# Fitting a minibinder to a sheet edge on plant glycine–tRNA ligase

An exposed β-strand poses two chemical problems for a binder. Its backbone amides and carbonyls need hydrogen-bond partners in the right register, and the side chains beside it need a complementary cover. The site on this glycine–tRNA ligase from Mesangiospermae is such an edge, next to a hydrophobic patch bordered by charged residues. The binder has 80 residues.

Target sequence: MLEVDCPCVTPEVVLKASGHVEKFTDLMVKDEKTGTCYRADHLLKDFCKEKLEKDLALPQEKADEFKRILAILDDFSAEELGAKIKEYGIVAPDTKNSLSDPYPFNLMFQTSIGPTGLSVG

Starting binder: GYYTFTLAMNFLGDDGEEKYIEATFEADDEDELKEKILDFLKENLSKGEAKMLLFVLEDHGDSPTIKLLKDVVKKFLKEN

Folding the sequences together gives this model.
Amino acid sequence: MLEVDCPCVTPEVVLKASGHVEKFTDLMVKDEKTGTCYRADHLLKDFCKEKLEKDLALPQEKADEFKRILAILDDFSAEELGAKIKEYGIVAPDTKNSLSDPYPFNLMFQTSIGPTGLSVG
Amino acid sequence: GYYTFTLAMNFLGDDGEEKYIEATFEADDEDELKEKILDFLKENLSKGEAKMLLFVLEDHGDSPTIKLLKDVVKKFLKEN
């Protein structure tokens, strides 16, 4: 096992071990009249799944398109989600109102317990 | 304080403008921490923006920190 005799073992390593960090990014849309929020990716996913499951007249080319979307959905940008939502005429499920363009919601929080700056891991 | 809590958010405000907020809280107990977070949310979020935050929190499980934040945001929405 290789050891490093001069590793940068610093107080920062100890402090990092004492904290818990959670980070989330979601791509959201709003119902433009009510302000109700939806996950943009969930709306597209649900649309594709419903078409594949329930539209018995769905052409094979469209079925392949929706399967492809579902396979790479996690890689879609806000712009790509917005374009598909508009292309497919996806609206707010509860009201049929139009949806905003997708936007990111980023959330981060970190919790520490113990005397400020004096925690020993 | 015994608790140190940092919150950062980047989102689309109700006015259509991108917003970024962040704060660090220190408190001696959980009730004091919740009160400080609540006061911060009252100063910095609209009711609609707080509903969006609650929606996101409910979608991401129930870690102790998520549960604490859900309680605070629900209290904000009931009081405002």

All structures and outcomes here come from computation, so a mutant that scores above or below another differs in its predicted interface, with no affinity measured.

In the starting model, binder Thr4, Thr6, Ala8 and Asn10 form backbone hydrogen bonds with target Ser112, Gln110, Met108 and Asn106. The binder's first strand and its second and third helices together cover target Phe105, Leu107 and Phe109. Each mutant is made from, and compared with, the working design, meaning the best one so far.

## Mutant 1: Thr6→Phe, Thr65→Phe, Leu69→Tyr

This mutant scores below the working design. On the binder's first strand, Phe6 keeps the backbone bond to target Gln110 and adds contact with Met108. In helix 3, Phe65 meets target Thr111 instead of Phe109, while Tyr69 stays against Phe109. Binder Tyr2 and Met9 lose touch with target Ile113 and Phe105, respectively. The added aromatic bulk may disturb the fit, but no single ring can be blamed.

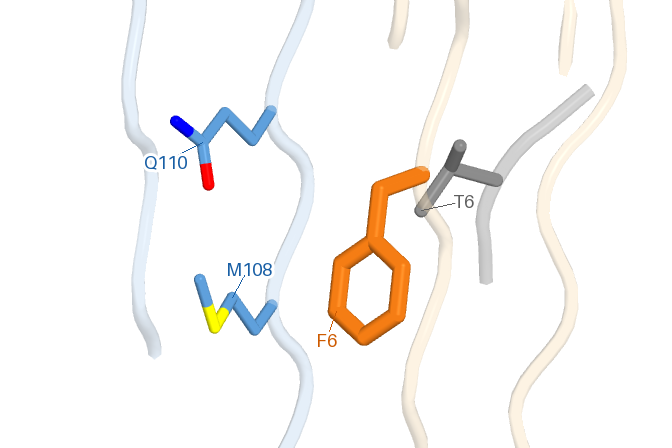
Thr6→Phe near target Met108 and Gln110, with the old side chain in gray, the new one in orange and target residues in blue. These views use one predicted model apiece and draw its polar contacts as dashes; the text goes by what most predictions agree on, which may be fewer bonds.

## Mutant 2: Leu7→Arg, Met9→Leu, Asp14→Asn

The result falls far below the working design, and the binder can no longer be placed reliably. Beforehand, binder Leu7 grazes target Leu107, Met108 and Phe109, Met9 rests on Phe105 and Leu107, and Asp14 forms a salt bridge with Lys30. A charge beside the hydrophobic patch, a branched replacement for methionine and a neutralized acid are all plausible costs.

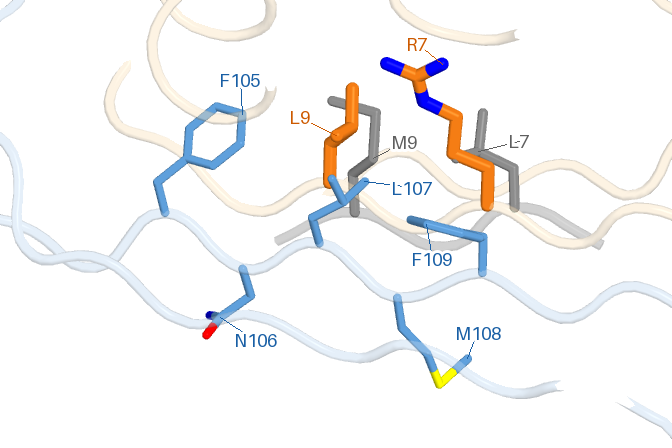
Met9→Leu and Leu7→Arg beside target residues Phe105 through Phe109.

## Mutant 3: Asp14→Glu

Lengthening this loop residue puts the mutant below the working design. Binder Asp14 pairs with target Lys30, whereas Glu14 finds no lasting partner. The charge is unchanged, so the extra methylene probably leaves the carboxylate poorly positioned.

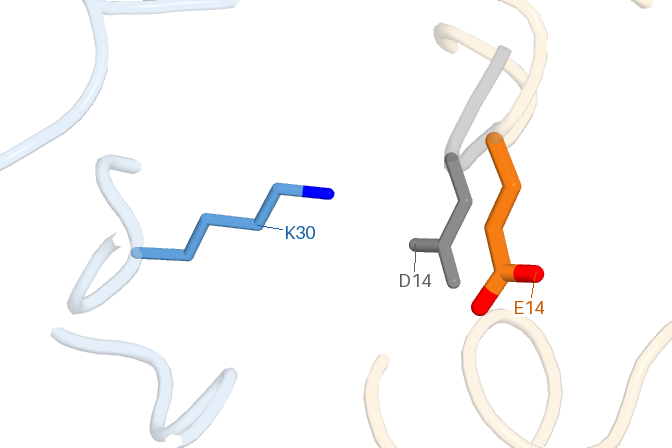
Asp14→Glu with target Lys30.

## Mutant 4: Tyr2→Pro, Gly48→Leu, Phe55→Ile

Together these score above the working design, and all three are carried forward. Near the binder's N-terminus, Pro2 gives up tyrosine's contact with target Ile113 and its backbone bond to Gly114, a bond proline could not donate. In helix 2, Leu48 reaches target Gly35, where glycine had no stable contact. Ile55 meets target Cys37, replacing phenylalanine's contacts with Met28, Tyr38 and Arg39.

Binder Val56 also gains target Asp26, while Asn10 loses some packing against Asn106. Helix 2 may sit better, helped by leucine's greater helix propensity, but the credit belongs to the set.

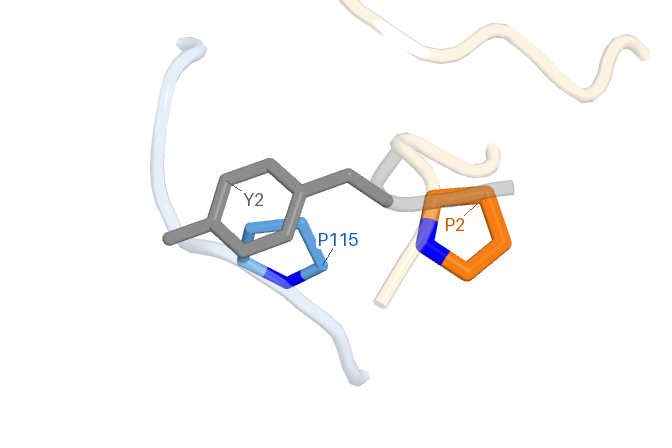
Tyr2→Pro near target Pro115, with the old binder laid onto the new pose.

## Mutant 5: Phe11→Ile

This single mutation scores far below the working design. Binder Phe11, on the first strand, lies against target Phe105, which Ile11 only brushes. A new contact between binder Met52 and target Met28 does not compensate. The shorter, β-branched side chain probably lacks the reach to cover the ring.

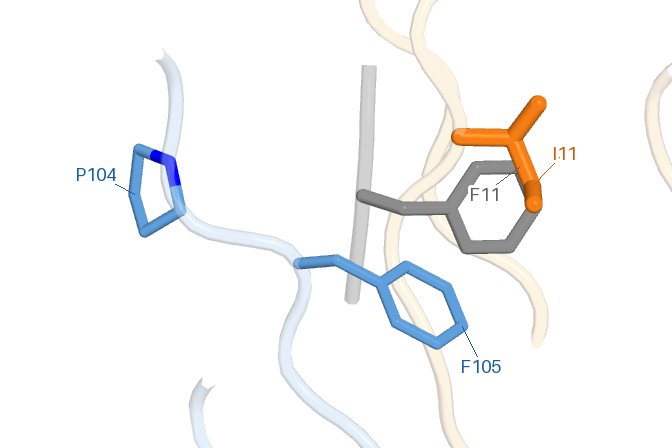
Phe11→Ile beside target Pro104 and Phe105.

## Mutant 6: Thr6→Ile, Leu68→Met, Leu69→Phe

The mutant scores level with the working design and is set aside. Binder Ile6 keeps the backbone bond to target Gln110. In helix 3, Phe69 takes over leucine's contact with target Phe109, and position 68 stays off the interface. Binder Leu57 gains target Leu107 and Phe109, and Ile66 gains Glu22, showing that extra contacts need not improve a prediction.

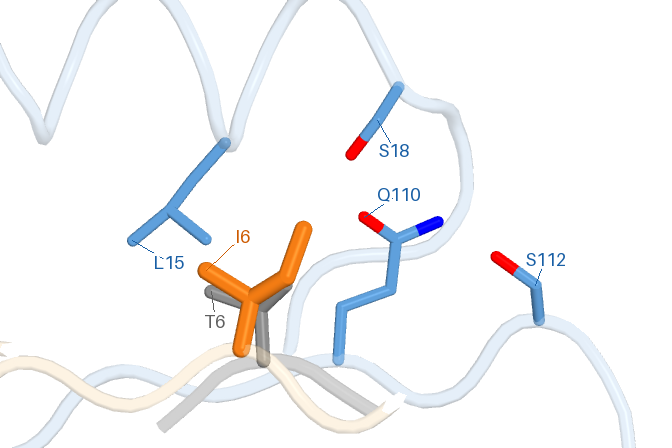
Thr6→Ile among target Leu15, Ser18, Gln110 and Ser112.

## Mutant 7: Tyr3→His

Histidine leaves the score about where it was, so tyrosine stays. At the start of the binder's first strand, Tyr3 now only skims target Gly117, and His3 is similarly loose against Ser112. Neither ring seems to contribute much.

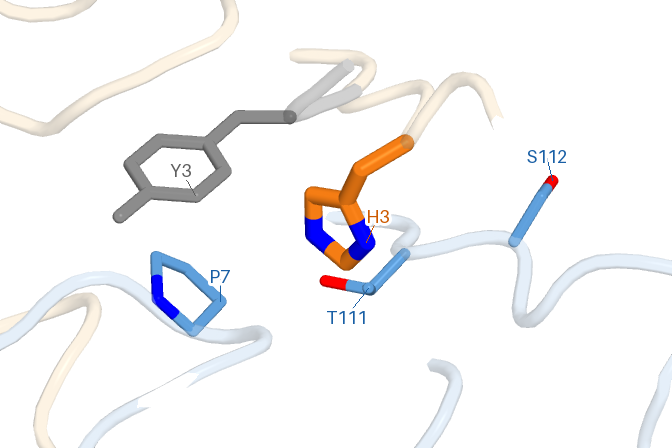
Tyr3→His near target Pro7, Thr111 and Ser112, with the old binder laid onto the new pose.

## Mutant 8: Ala8→Glu

This one roughly ties with the working design and is not kept. Binder Glu8 preserves alanine's backbone bond to target Met108 and adds side-chain contact there. Its methylenes can plausibly lie along the methionine while the charge stays solvated.

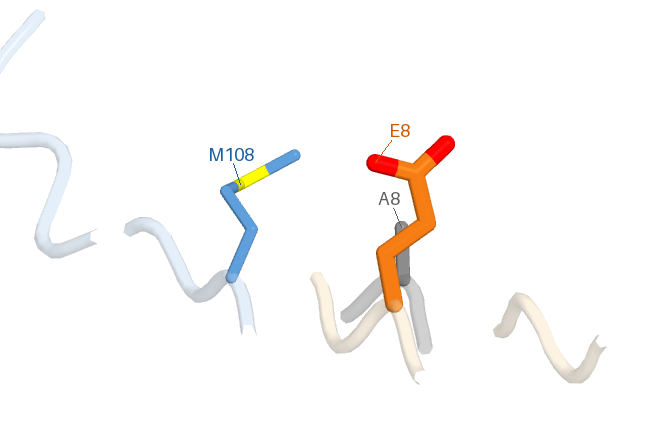
Ala8→Glu with target Met108.

## Mutant 9: Tyr3→Thr

Threonine scores on a par with tyrosine, which remains in place. Binder Thr3 trades a faint contact with target Gly117 for faint ones with Ser112 and Ile113. Removing the ring has little effect, as would be expected at the fringe of an interface.

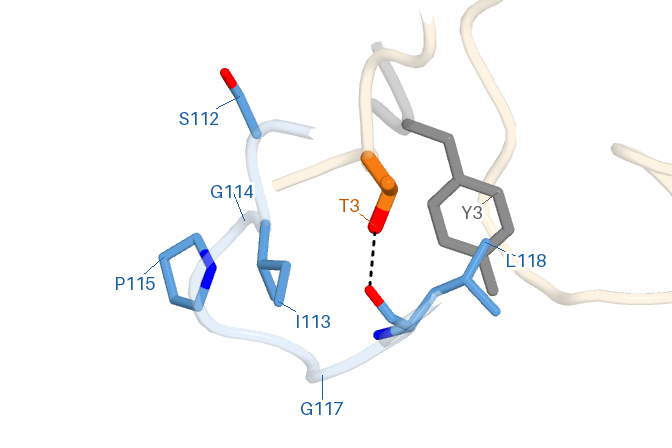
Tyr3→Thr near target Ser112, Ile113, Gly114 and Gly117.

## Mutant 10: Met52→Ala

The smaller residue scores above the working design and joins it. In helix 2, binder Met52 contacts target Cys37, Tyr103 and Phe105, and Ala52 keeps all but Tyr103. Meanwhile, binder Leu12 gains target Lys30, Ile55 gains Arg39 and Leu57 gains Leu107.

Because this mutation comes alone, the gain can be assigned to it. A reasonable inference is that methionine takes up too much room, while a methyl group maintains hydrophobic contact and lets its neighbors settle against the sheet.

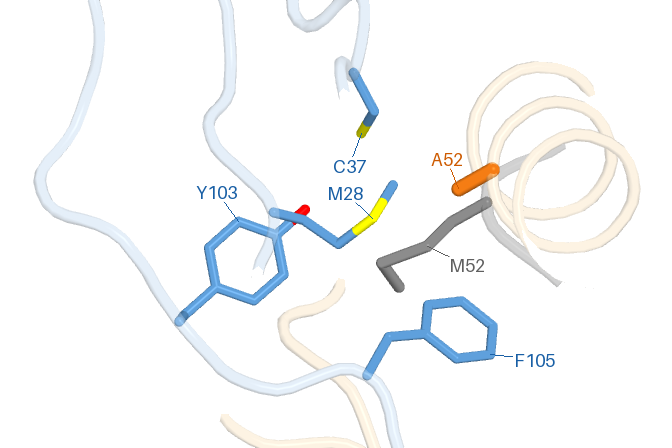
Met52→Ala among target Met28, Cys37, Tyr103 and Phe105.

## Mutant 11: Ala8→Glu

With Ala52 in place, this mutation again makes no clear difference and is dropped. Binder Glu8 retains the backbone bond to target Met108 and leans on that residue as before. The pose shifts this time, without evident benefit.

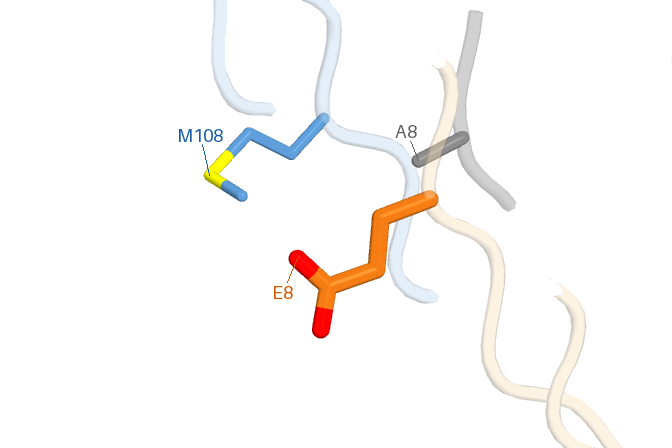
Ala8→Glu beside target Met108.

## Mutant 12: Leu7→Ile

The two isomers score about alike, so leucine is retained. Binder Ile7 turns leucine's glancing approach into firmer contact with target Leu107 and Phe109. A β-branched hydrophobe suits both the strand and this patch, and the contacts do not explain why it brings no gain.

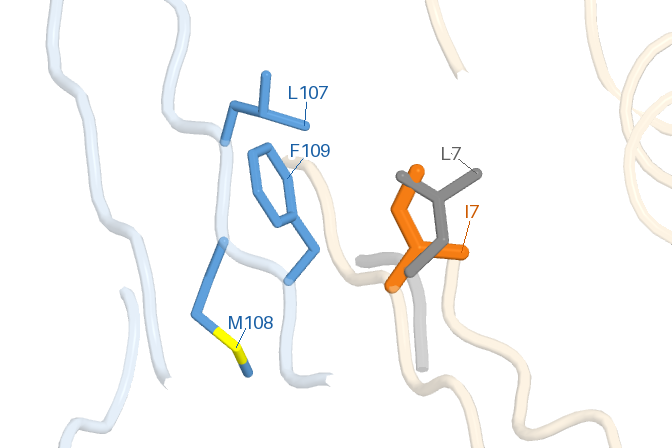
Leu7→Ile beside target Leu107, Met108 and Phe109.

## Mutant 13: Asn10→Ser, Phe11→Met, Glu18→Met

This combination comes out even with the working design and is not adopted. Binder Ser10 preserves asparagine's hydrogen bonding to target Asn106, and Met11 still covers Phe105. On the binder's second strand, Met18 reaches target Pro104, where glutamate had no regular partner. Binder Gly13 gains a backbone hydrogen bond to target Lys30, while Ile55 loses Arg39.

Methionine may supply the reach that isoleucine lacks at position 11, although the accompanying mutations could mask a cost.

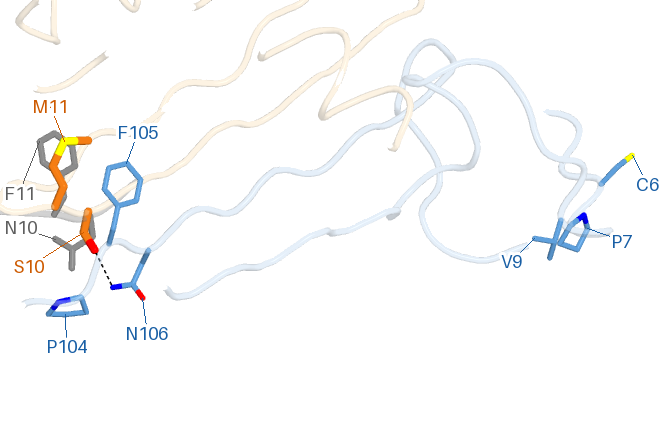
Asn10→Ser and Phe11→Met near target Pro104, Phe105 and Asn106.

## Mutant 14: Tyr3→His

On the current background, histidine again scores much like tyrosine and is not kept. Binder Tyr3 grazes target Ser112, and His3 adds equally light contact with Ile113 and Ser119. Binder Ile55 loses target Arg39 at no apparent net cost.

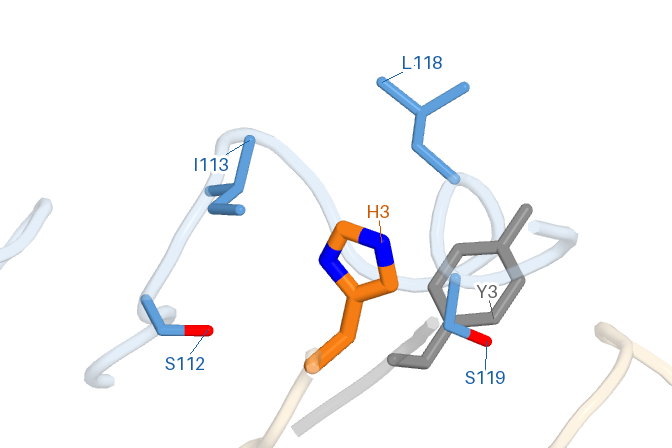
Tyr3→His near target Ser112, Ile113, Leu118 and Ser119, with the old binder laid onto the new pose.

## Mutant 15: Lys42→Arg

The score is essentially unchanged, and lysine stays. Position 42 lies in the binder's first helix, where neither side chain engages the target. The mutation conserves charge and gives the interface nothing new.

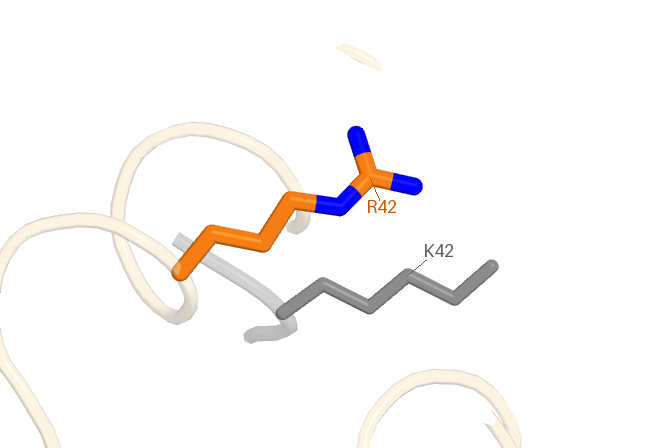
Lys42→Arg, with no target residue close enough to be drawn.

## Mutant 16: Leu7→Ile, Ala8→Glu, Lys36→Arg

These score neither clearly above nor clearly below the working design, which stands. Binder Ile7 again meets target Leu107 and Phe109, and Glu8 lies along Met108 with its backbone bond intact. Position 36, in helix 1, remains out of contact. The pose moves, but two individually neutral strand mutations yield no advantage in this combination.

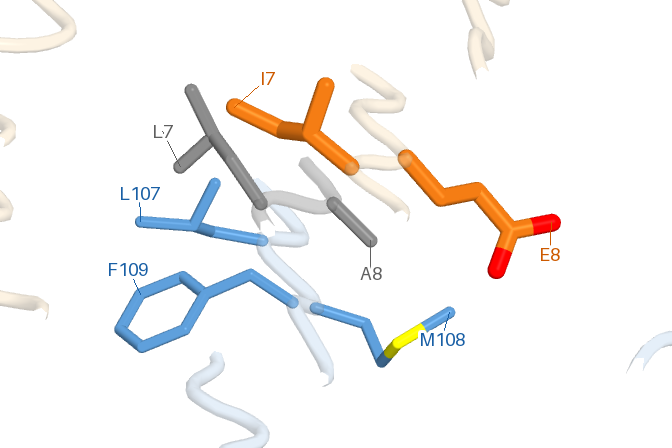
Ala8→Glu and Leu7→Ile along target Leu107, Met108 and Phe109.

## Mutant 17: Phe5→Leu, Leu12→Pro, Glu17→Lys

The mutant scores close to the working design and does not replace it. Binder Leu5 contacts target Thr111 instead of Phe109. Pro12 keeps the backbone hydrogen bond to target Lys30 and the contact with Tyr103, but loses leucine's packing against the lysine. Position 17, on the second strand, stays clear of the target, and binder Ile55 regains target Cys37. Preserving the main-chain bond may help make proline tolerable.

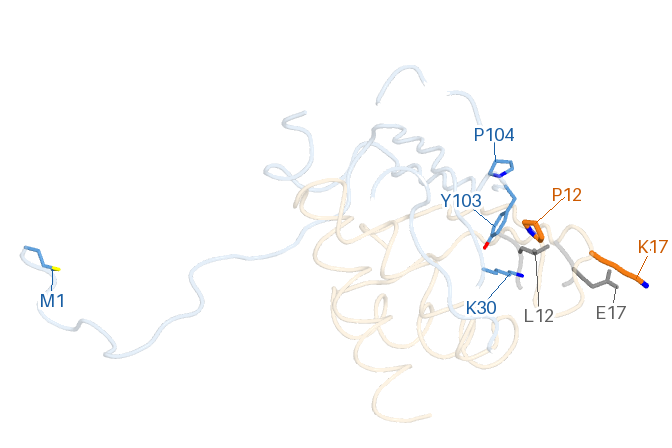
Leu12→Pro and Glu17→Lys with target Lys30, Tyr103 and Pro104.

## Mutant 18: Glu18→Asn, Ile55→Trp, Val56→Tyr

This set lands far below the working design, with no trustworthy binding geometry. Before mutation, binder Ile55 rests against target Arg39, Val56 fits against Asp26, Phe105 and Leu107, and Glu18 has no stable contact. Two large rings on helix 2 probably overfill the space above the sheet, though none of the three mutations is tested separately.

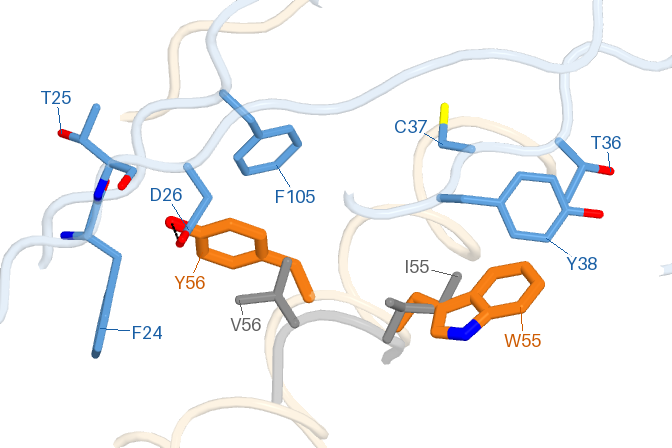
Val56→Tyr and Ile55→Trp near target Phe24, Asp26, Cys37 and Phe105.

## Mutant 19: Leu12→Val, Leu48→Met, Leu57→Ala

Replacing these leucines gives a score below the working design. Binder Val12 keeps the contacts with target Lys30 and Tyr103, and Met48 still meets Gly35. In helix 2, Ala57 no longer reaches target Leu107, although binder Leu69 picks up that residue. Shortening position 57 is the most visible suspect, but the other mutations may contribute.

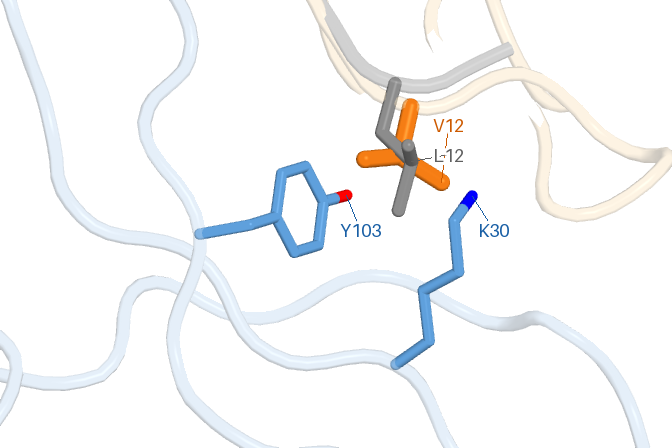
Leu12→Val beside target Lys30 and Tyr103.

## The final design and what the target wants

The best design is mutant 10, carrying Tyr2→Pro, Gly48→Leu, Met52→Ala and Phe55→Ile. It scores far above the start, and its interface is predicted with confidence.

Final binder: GPYTFTLAMNFLGDDGEEKYIEATFEADDEDELKEKILDFLKENLSKLEAKALLIVLEDHGDSPTIKLLKDVVKKFLKEN

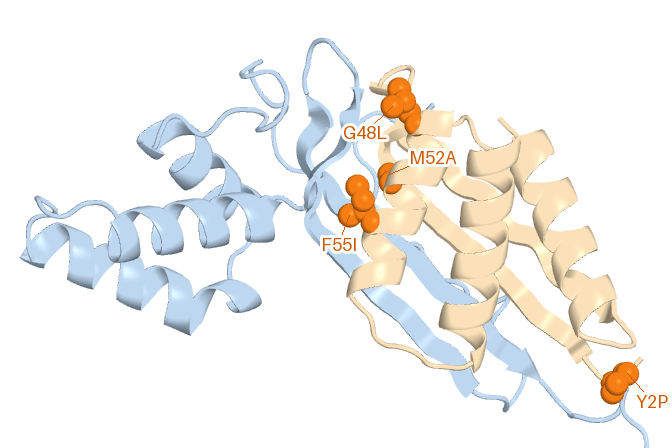
The final complex, with the target in pale blue, the binder in pale orange and side chains that differ from the start as orange spheres.

The predictions favor a binder strand paired with target Ser112, Gln110, Met108 and Asn106 through positions 4, 6, 8 and 10. These bonds use the backbone and survive several side-chain changes. Beside them, target Phe105, Leu107 and Phe109 call for hydrophobic cover, supplied by binder Phe5, Met9, Phe11, Leu53, Leu57, Ile66 and Leu69. Position 11 appears to need reach, from phenylalanine or possibly methionine.

On helix 2, the models prefer a small residue at 52 and accommodate compact aliphatics at 55 and 56, with Leu48 extending to target Gly35. Around the rim, binder Asp59 pairs with target Arg39, while His60, Ser63 and the Leu12 backbone hydrogen-bond to Asp26, Glu22 and Lys30, respectively. These partners persist in the final model, though their roles are not tested in isolation.

The predictions argue against isoleucine at 11 and against glutamate at 14, although the Asp14 salt bridge is not among the final model's steady contacts. More tentatively, since the evidence comes from combined mutations, they discourage arginine at 7, alanine at 57 and several large aromatics crowded into the interface at once.